How does a small helical protein hold on to a surface where greasy side chains lie among charged ones? It has to cover the former without stranding the latter away from water or a partner. The target here, a SigE family RNA polymerase sigma factor from an Actinomycetota bacterium, poses that problem across several helices and loops.

Target sequence: MPRRGRVESAKVGPSGRVPLGIADGSDPFTEFTLEHRASLVRLAYVITGDAYLAEDLVQGTLIKAYRFWDRVSAADSPRAYVRQILVREHLSWRRRMSSREVVHPEPTILVPPLVTQLPDHSAREEAWHLLATLPPKQRTVLALRYFDDLSDEDIATTMGVSAVTVRTNASRGLATLRARLQQTKDYI

Starting binder, 67 residues with two helices at the interface: MEEEYRRKLEKVYKLYREMEKKYKKLKKKGVKGADEIYIIALLKTFYMLVNIDFKYLEKKKKEKKKK

A model of the two together, with the target as the first chain:
């Protein structure tokens, strides 16, 4: 009766992380990750509202990008393709979770201890406070439009919705932020 | 490295304070779109701060590994 040999742990595909200090000429996925991981984490942080969730989201995104690397690398923009994976994973994740909107008033993991000692750290708190009031789709639209400078059509493709839906969510999101801004600024 | 981080933050905070002052003046004059312009600028300022924070944290991790 044939038996499988011992399991070789080294045959498991990469986790999507590569130790720094690897010589130039690494495989293309490693180079992609080194170049783009930071921007993906920043986007994930803004749309999830939580540094731990953002890292989880990016990790899962990069695992999918690795598994489907032939498709990603053949796309007109591998970065845009992976951004789409990230955004759709986030929105799908939110549909499966009830009201687990994890919007922390203080995103402690991304605020180094040094920052709390600086004068006028309120810009982070103000921006975060405003973004925390938005439903996930509205926050995602505003992040893609103003952080990644995507057109409404590209946002629609990224999110898997119509351009009309993008414009509606942007309009409602901005209106909510305007109302919230007046409450905050009037009392400061 | 911590001094460079503080300097980058202070530059962004100075720009933010100037923007906030301009917003208050535009709001008093009743300029249409003042709120939206300020919100967009605040969002972009926030993203700049996030970028600076992430770069600082990455450098701190690398320094720890070298030690």
């Amino acid at each position: 009766m044939p038996r499988r040999g011992r399991v070789e742990s080294a045959k498991v595909g990469p986790s999507g992380r590569v130790p720094l200090g690897i010589a130039d000429g690494s495989d293309p996925f490693t180079e992609f990750t080194l170049e783009h991981r930071a921007s993906l984490v920043r986007l994930a942080y803004v749309i999830t509202g939580d540094a731990y969730l953002a890292e989880d989201l990016v990790q899962g995104t990069l695992i999918k990008a690795y598994r489907f690397w032939d498709r990603v690398s053949a796309a007109d923009s591998p970065r845009a393709y992976v951004r789409q994976i990230l955004v759709r994973e986030h929105l799908s994740w939110r549909r499966r979770m009830s009201s687990r909107e994890v919007v922390h008033p203080e995103p402690t993991i991304l605020v180094p201890p040094l920052v709390t000692q600086l004068p006028d750290h309120s810009a982070r708190e103000e921006a975060w406070h405003l973004l925390a009031t938005l439903p996930p789709k509205q926050r995602t639209v505003l992040a893609l439009r103003y952080f990644d400078d995507l057109s409404d059509e590209d946002i629609a493709t990224t999110m898997g919705v119509s351009a009309v839906t993008v414009r509606t969510n942007a309009s409602r999101g901005l209106a909510t932020l305007r109302a919230r801004l007046q409450q905050t600024k009037d009392y400061i | 490295m911590e001094e460079e981080y503080r300097r980058k933050l202070e530059k962004v905070y100075k720009l933010y304070r100037e923007m906030e002052k301009k917003y208050k003046k535009l709001k008093k004059k009743g300029v249409k779109g003042a709120d939206e312009i300020y919100i967009i600028a605040l969002l972009k300022t926030f993203y700049m701060l996030v970028n600076i924070d992430f770069k600082y944290l990455e450098k701190k991790k690398k320094e720890k590994k070298k030690k």

Every structure, and every gain, loss or tie described here, is computed rather than measured. Each step alters the parent, meaning the best design so far.

Is Y47F likely to hurt the interaction with the target? No, it is predicted to help, and it is kept. The binder's Tyr47, on its second helix, lies against the target's Arg42 and Phe147; phenylalanine instead meets Val46, Ala143, Tyr146 and Phe147. Shedding the hydroxyl probably suits this nonpolar patch, even though the binder's Lys44 gives up a hydrogen bond and a salt bridge.

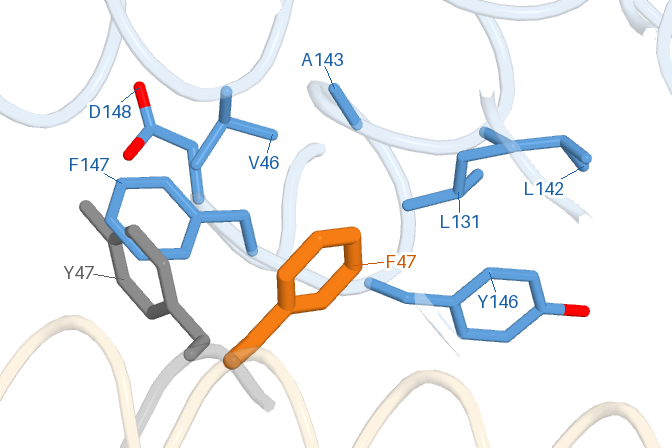
Y47F among the target's Val46, Ala143, Tyr146 and Phe147, with the old side chain gray, the new one orange and target residues blue. These views use one predicted model apiece and draw its polar contacts as dashes; the discussion ignores those that don't recur across predictions.

Does the E2Y/R17F/L49E variant lose affinity? No, it gains predicted affinity and becomes the parent. Where the binder's Leu49 merely rests on the target's Arg124, glutamate adds a salt bridge and hydrogen bonds to the backbone of Ala123 and Arg124. On the binder's first helix, Tyr2 sits more fully on the target's Leu114, while Phe17 forfeits a salt bridge to the target's Asp120. Glu49 is a plausible contributor, but the changes are not separated.

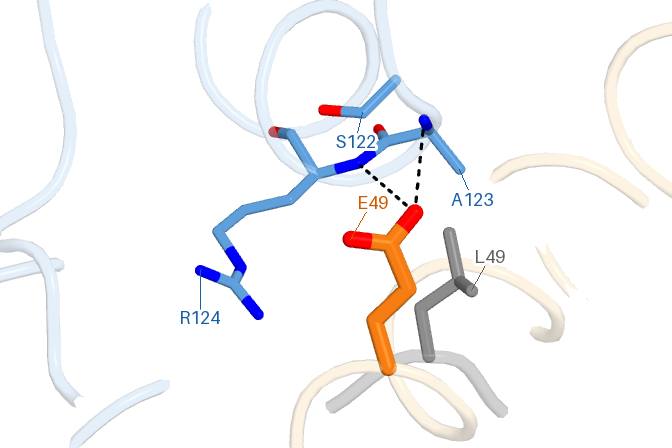
L49E beside the target's Ser122, Ala123 and Arg124.

After Y5F/D53V/L57Q, does the binder hold more or less avidly? Apparently neither; modelled binding is about level, so the parent stays. The pose shifts, all three positions leave the target's Val111, and Val53 cannot keep aspartate's salt bridge to the target's Arg124. New contacts elsewhere, including a hydrogen bond from the binder's Tyr13 to that arginine, may compensate.

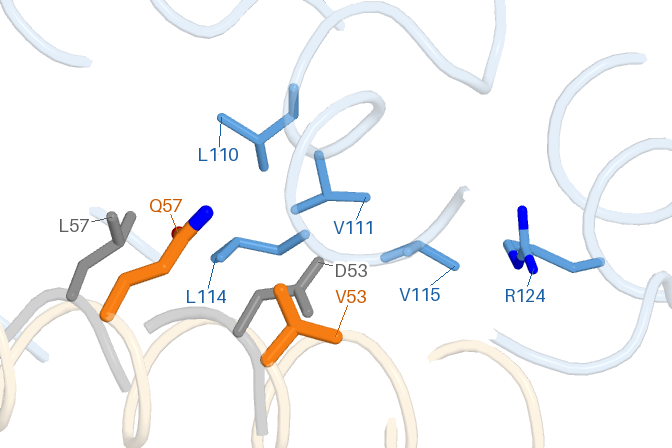
D53V/L57Q near the target's Leu110, Val111, Leu114, Val115 and Arg124.

Does L42P/E49L/F54L strengthen or weaken the complex? It weakens it greatly in the prediction, leaving no reliable pose. In the parent, Leu42 covers the target's Ala123, Glu126 and Ala127, and Phe54 covers its Val41, Arg42, Tyr45 and Leu110. Proline may disrupt the binder's second helix, but the smaller side chain at 54 and the loss of Glu49's charge could also matter.

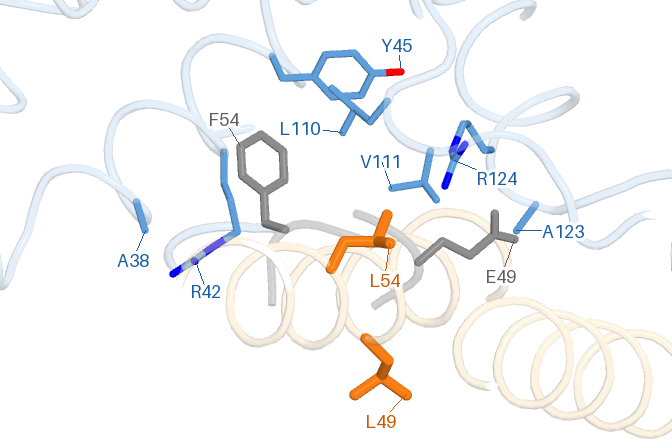
F54L and E49L laid onto the parent's pose, near the target's Arg42, Tyr45, Leu110 and Arg124.

Does D35Y show enhanced affinity over the parent? No, predicted affinity is diminished. The binder's Asp35 lies against the target's Arg178 and Leu181; tyrosine keeps both, reaches Gln182 and hydrogen-bonds to Asp186. However, the pose shifts, and the binder's first helix loses its hold on the target's Val111 and Ser122. A bulky ring may gain locally while unsettling the wider fit.

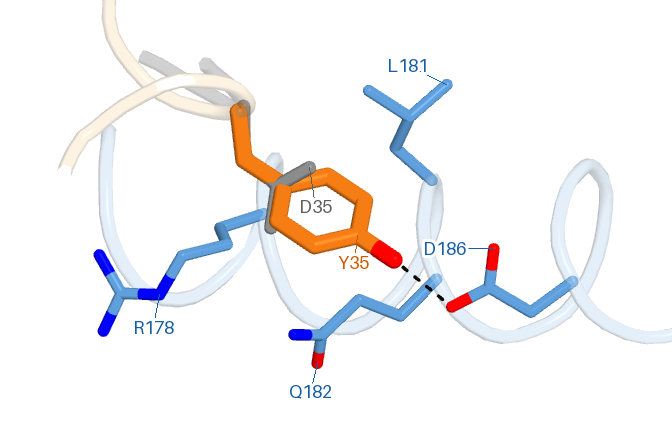
D35Y beside the target's Arg178, Leu181, Gln182 and Asp186.

What is the verdict on Y23K/D35Y/I39Y? Highly detrimental by prediction, with no dependable placement of the binder. In the parent, Tyr23 lies on the target's Leu181 and Lys185, and Ile39 fits against its Leu177, Arg178 and Leu181. The fall exceeds that of D35Y alone, suggesting an added cost from a positive charge near the target's Lys185, crowding at binder position 39, or both.

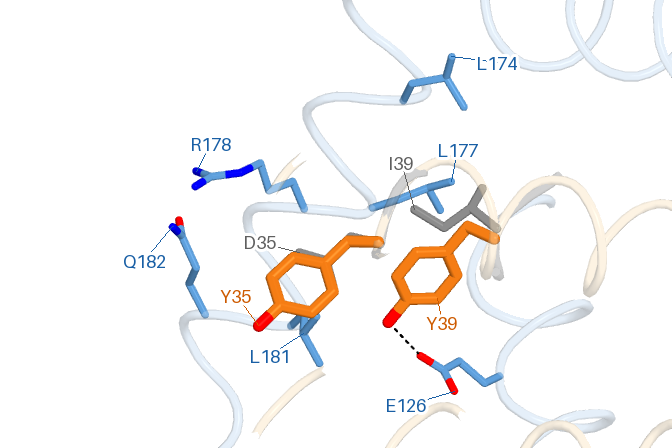
I39Y and D35Y near the target's Leu177, Arg178, Leu181 and Gln182.

Could you say whether Y13R/Y23R/F54L is likely to hurt the interaction? Yes, it is predicted to hurt badly. The binder's Tyr13 rests on the target's Pro119 and Ser122, whereas arginine hydrogen-bonds to His121 but brings positive charge close to Arg124. The binder's Arg23 lets go of the target's Leu181 and Lys185, its Leu54 no longer reaches Val41 or Leu110, and the pose moves. Lost aromatic surface and repulsion may both contribute.

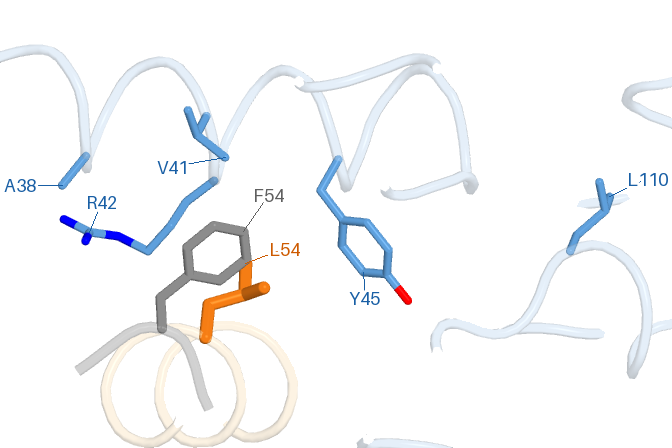
F54L among the target's Val41, Arg42, Tyr45 and Leu110.

Does R6Y/F47L/L57V lose affinity? No, computed affinity is roughly preserved, and the parent stands. Arginine at binder position 6 only grazes the target's Thr116 and Gln117, while tyrosine settles on Leu118. Meanwhile, Leu47 keeps the target's Phe147 but loses Val46, and Val57 draws back from the target's Leu110 and Val111. Gains and losses may cancel.

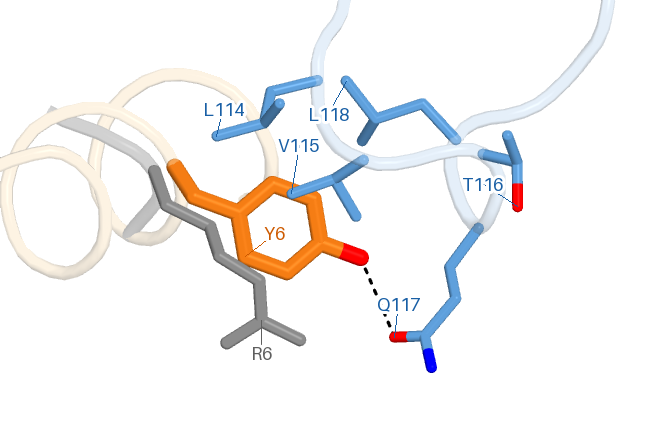
R6Y beside the target's loop from Leu114 to Leu118.

After E36D/F46Y/K55E, is binding more or less avid? More avid, the model suggests, and all three changes are carried forward. Asp36 retains glutamate's salt bridge to the target's Arg178. Tyr46 keeps phenylalanine's contacts with the target's Arg124, Ala127 and Leu131, trading Tyr45, Val46 and Phe147 for Ala123. Glu55 replaces a lysine that has no lasting contact and just brushes the target's Arg42. Better charge matching may help, though the contacts single out no cause.

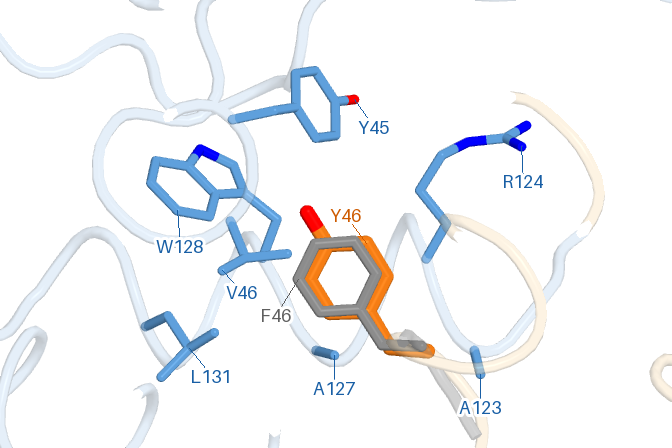
F46Y near the target's Ala123, Arg124, Ala127 and Leu131.

Does E20R strengthen or weaken the complex? It does neither in the prediction and is not kept. The binder's Glu20 pairs with the target's Lys185 but sits near the like-charged Glu126. Arginine pairs with Glu126 instead, while the binder's Tyr23 and Tyr38 lose contact with that lysine. Between opposite charges, reversing the sign seems just to exchange partners.

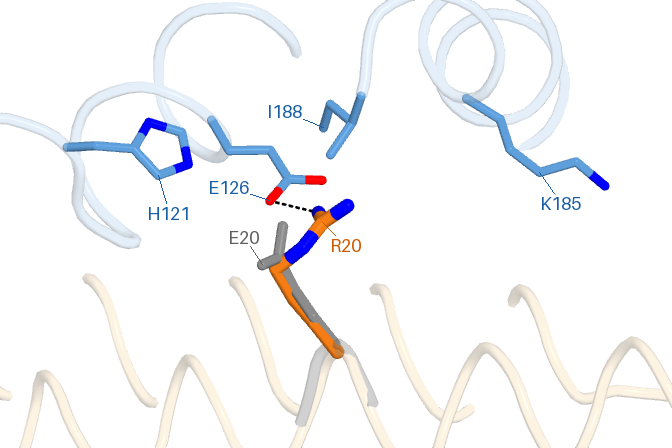
E20R between the target's Glu126 and Lys185.

Does L42K/E49L/E55K improve on the parent's affinity? No, the computed affinity drops. Lys42 gains a salt bridge to the target's Glu126 and touches Leu130, but abandons leucine's contacts with Ala123 and Ala127. Leu49 cannot supply glutamate's backbone hydrogen bonds or its pairing with the target's Arg124, and Lys55 puts positive charge beside the target's Arg42. One new ion pair apparently cannot repay these combined costs.

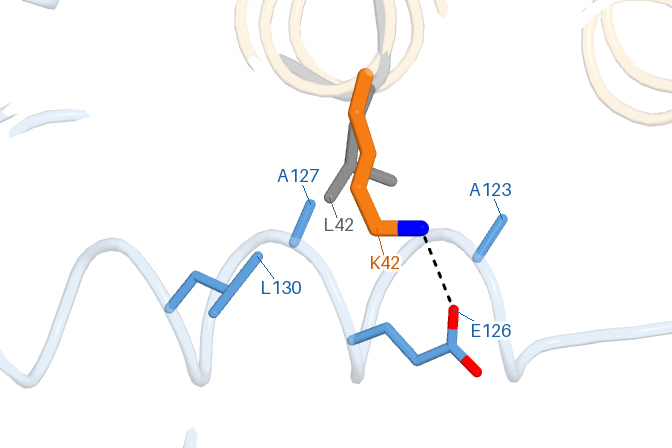
L42K near the target's Ala123, Glu126, Ala127 and Leu130.

And the verdict on F17R? Neutral, as modelled, so phenylalanine stays. The binder's Phe17 has no persistent partner; arginine touches the target's His121 without regaining the starting salt bridge to Asp120. This suggests that R17F contributes little to the earlier gain.

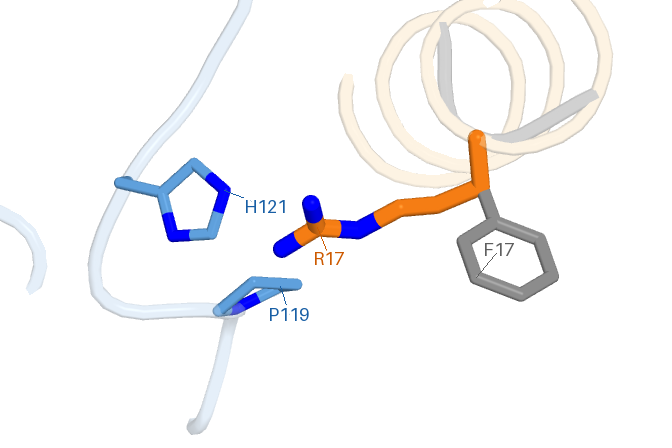
F17R near the target's Pro119 and His121.

Is Y16F/L43Q/F47R likely to hurt the interaction? Yes, severely according to the prediction, which finds no trustworthy pose. Phe16 lacks the hydroxyl that links the parent's Tyr16 to the target's Glu126. The other changes put polar groups where the binder's Leu43 meets the target's Leu131 and its Phe47 meets Val46, Tyr146 and Phe147. Burying such groups is probably costly, though the blame cannot be divided.

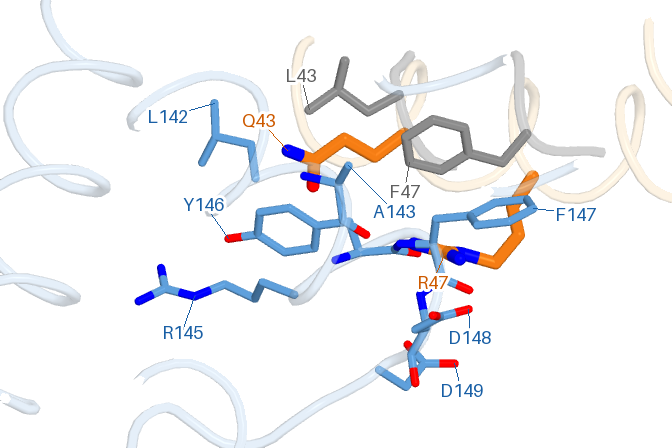
F47R and L43Q laid onto the parent's pose, near the target's Ala143, Tyr146 and Phe147.

Does D35V/F47Y/D53M lose affinity? Yes, predicted affinity is lost. Val35 exchanges the target's Leu181 for Gln182, and Tyr47 loses phenylalanine's contact with the target's Tyr146. Met53 touches the target's Arg124 but cannot pair with its charge as aspartate does. The restored hydroxyl is a reasonable suspect, given the result of Y47F alone.

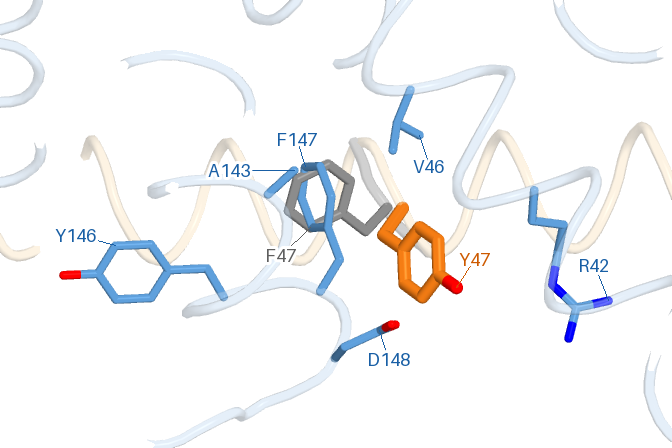
F47Y among the target's Val46, Tyr146 and Phe147.

After E10L/E20D/L43R, does the binder hold more or less avidly? Far less avidly in the model, with no convincing pose. In the parent, Glu10 touches the target's Leu118, Glu20 pairs with its Lys185, and Leu43 meets its Leu131. A bulky, charged arginine against that leucine seems the likeliest trouble, although Leu10 and the shorter Asp20 are not tested separately.

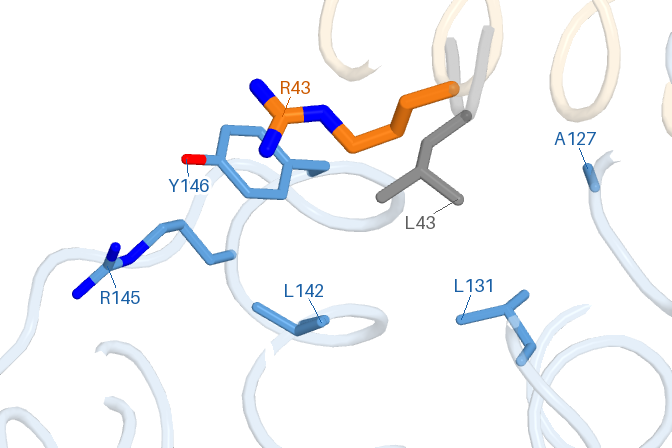
L43R laid onto the parent's pose, near the target's Ala127, Leu131 and Tyr146.

Does Y5F strengthen or weaken the complex? Neither, by the computed estimate, and the parent is retained. Both rings at binder position 5 rest on the target's Val111, so the hydroxyl appears dispensable here.

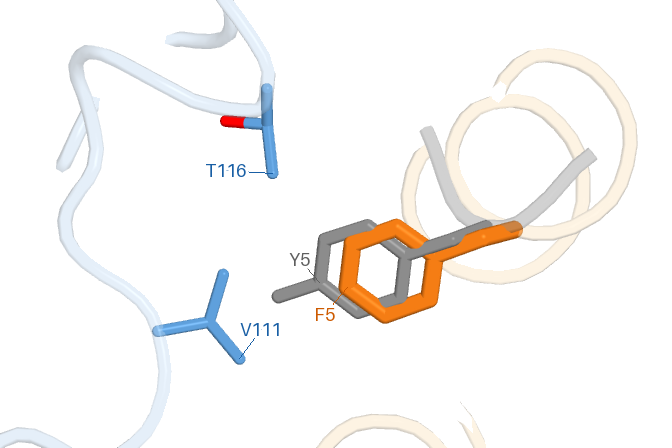
Y5F beside the target's Val111 and Thr116.

Does K27M/I39Y/D53M show enhanced affinity? No, predicted affinity is sharply diminished. Met27 loses lysine's glancing touch on the target's Gln182, and Tyr39 loses isoleucine's contact with the target's Leu177. Met53 gives up the salt bridge to the target's Arg124 and moves from Leu110 and Val111 to Pro112. Since D53V also removes that bridge in a tolerated variant, a poor fit at binder position 39 is a plausible cause.

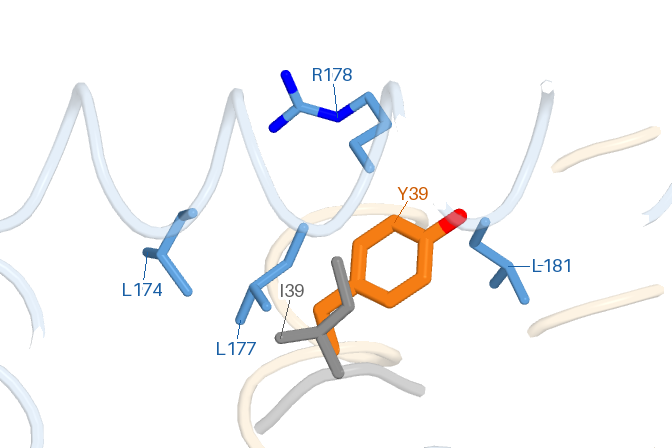
I39Y beside the target's Leu174, Leu177, Arg178 and Leu181.

The best design overall carries E2Y/R17F/E36D/F46Y/Y47F/L49E/K55E. It is predicted to bind far better than the start, with a confidently modelled interface.

Final sequence: MYEEYRRKLEKVYKLYFEMEKKYKKLKKKGVKGADDIYIIALLKTYFMEVNIDFEYLEKKKKEKKKK

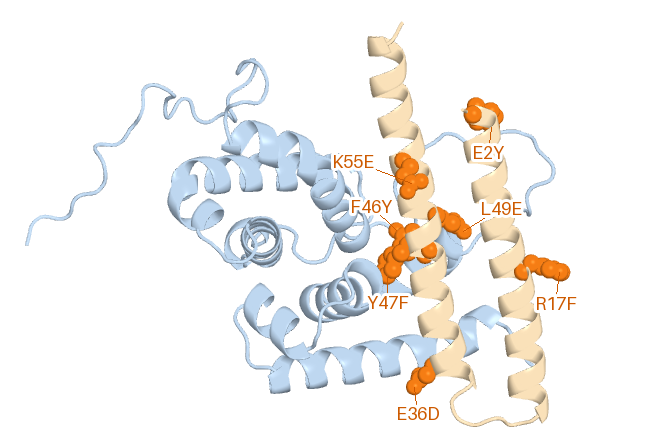
The whole final complex, with the target pale blue, the binder pale orange and side chains that differ from the start as orange spheres.

What, then, does this target want? The predictions favor a nonpolar core on the binder's second helix: Ile39 against the target's Leu177 and Leu181, Leu42 over its Ala123 and Ala127, Leu43 on its Leu131, and aromatic rings at binder positions 46, 47 and 54. The clearest single lesson is phenylalanine over tyrosine at 47, facing the target's Val46, Tyr146 and Phe147.

Around that core, they favor acidic side chains near the target's arginines: Glu49 at Arg124, Asp36 at Arg178, and perhaps Glu55 near Arg42. On the binder's first helix, they favor keeping Tyr13, Tyr16 and Tyr23, while positions 5, 17 and 20 tolerate the substitutions tried alone.

The predictions discourage tyrosine at binder positions 35 and 39, proline or polar groups in the core, and positive charge beside the target's arginines. Apart from D35Y, those warnings come from combined changes and are correspondingly less certain.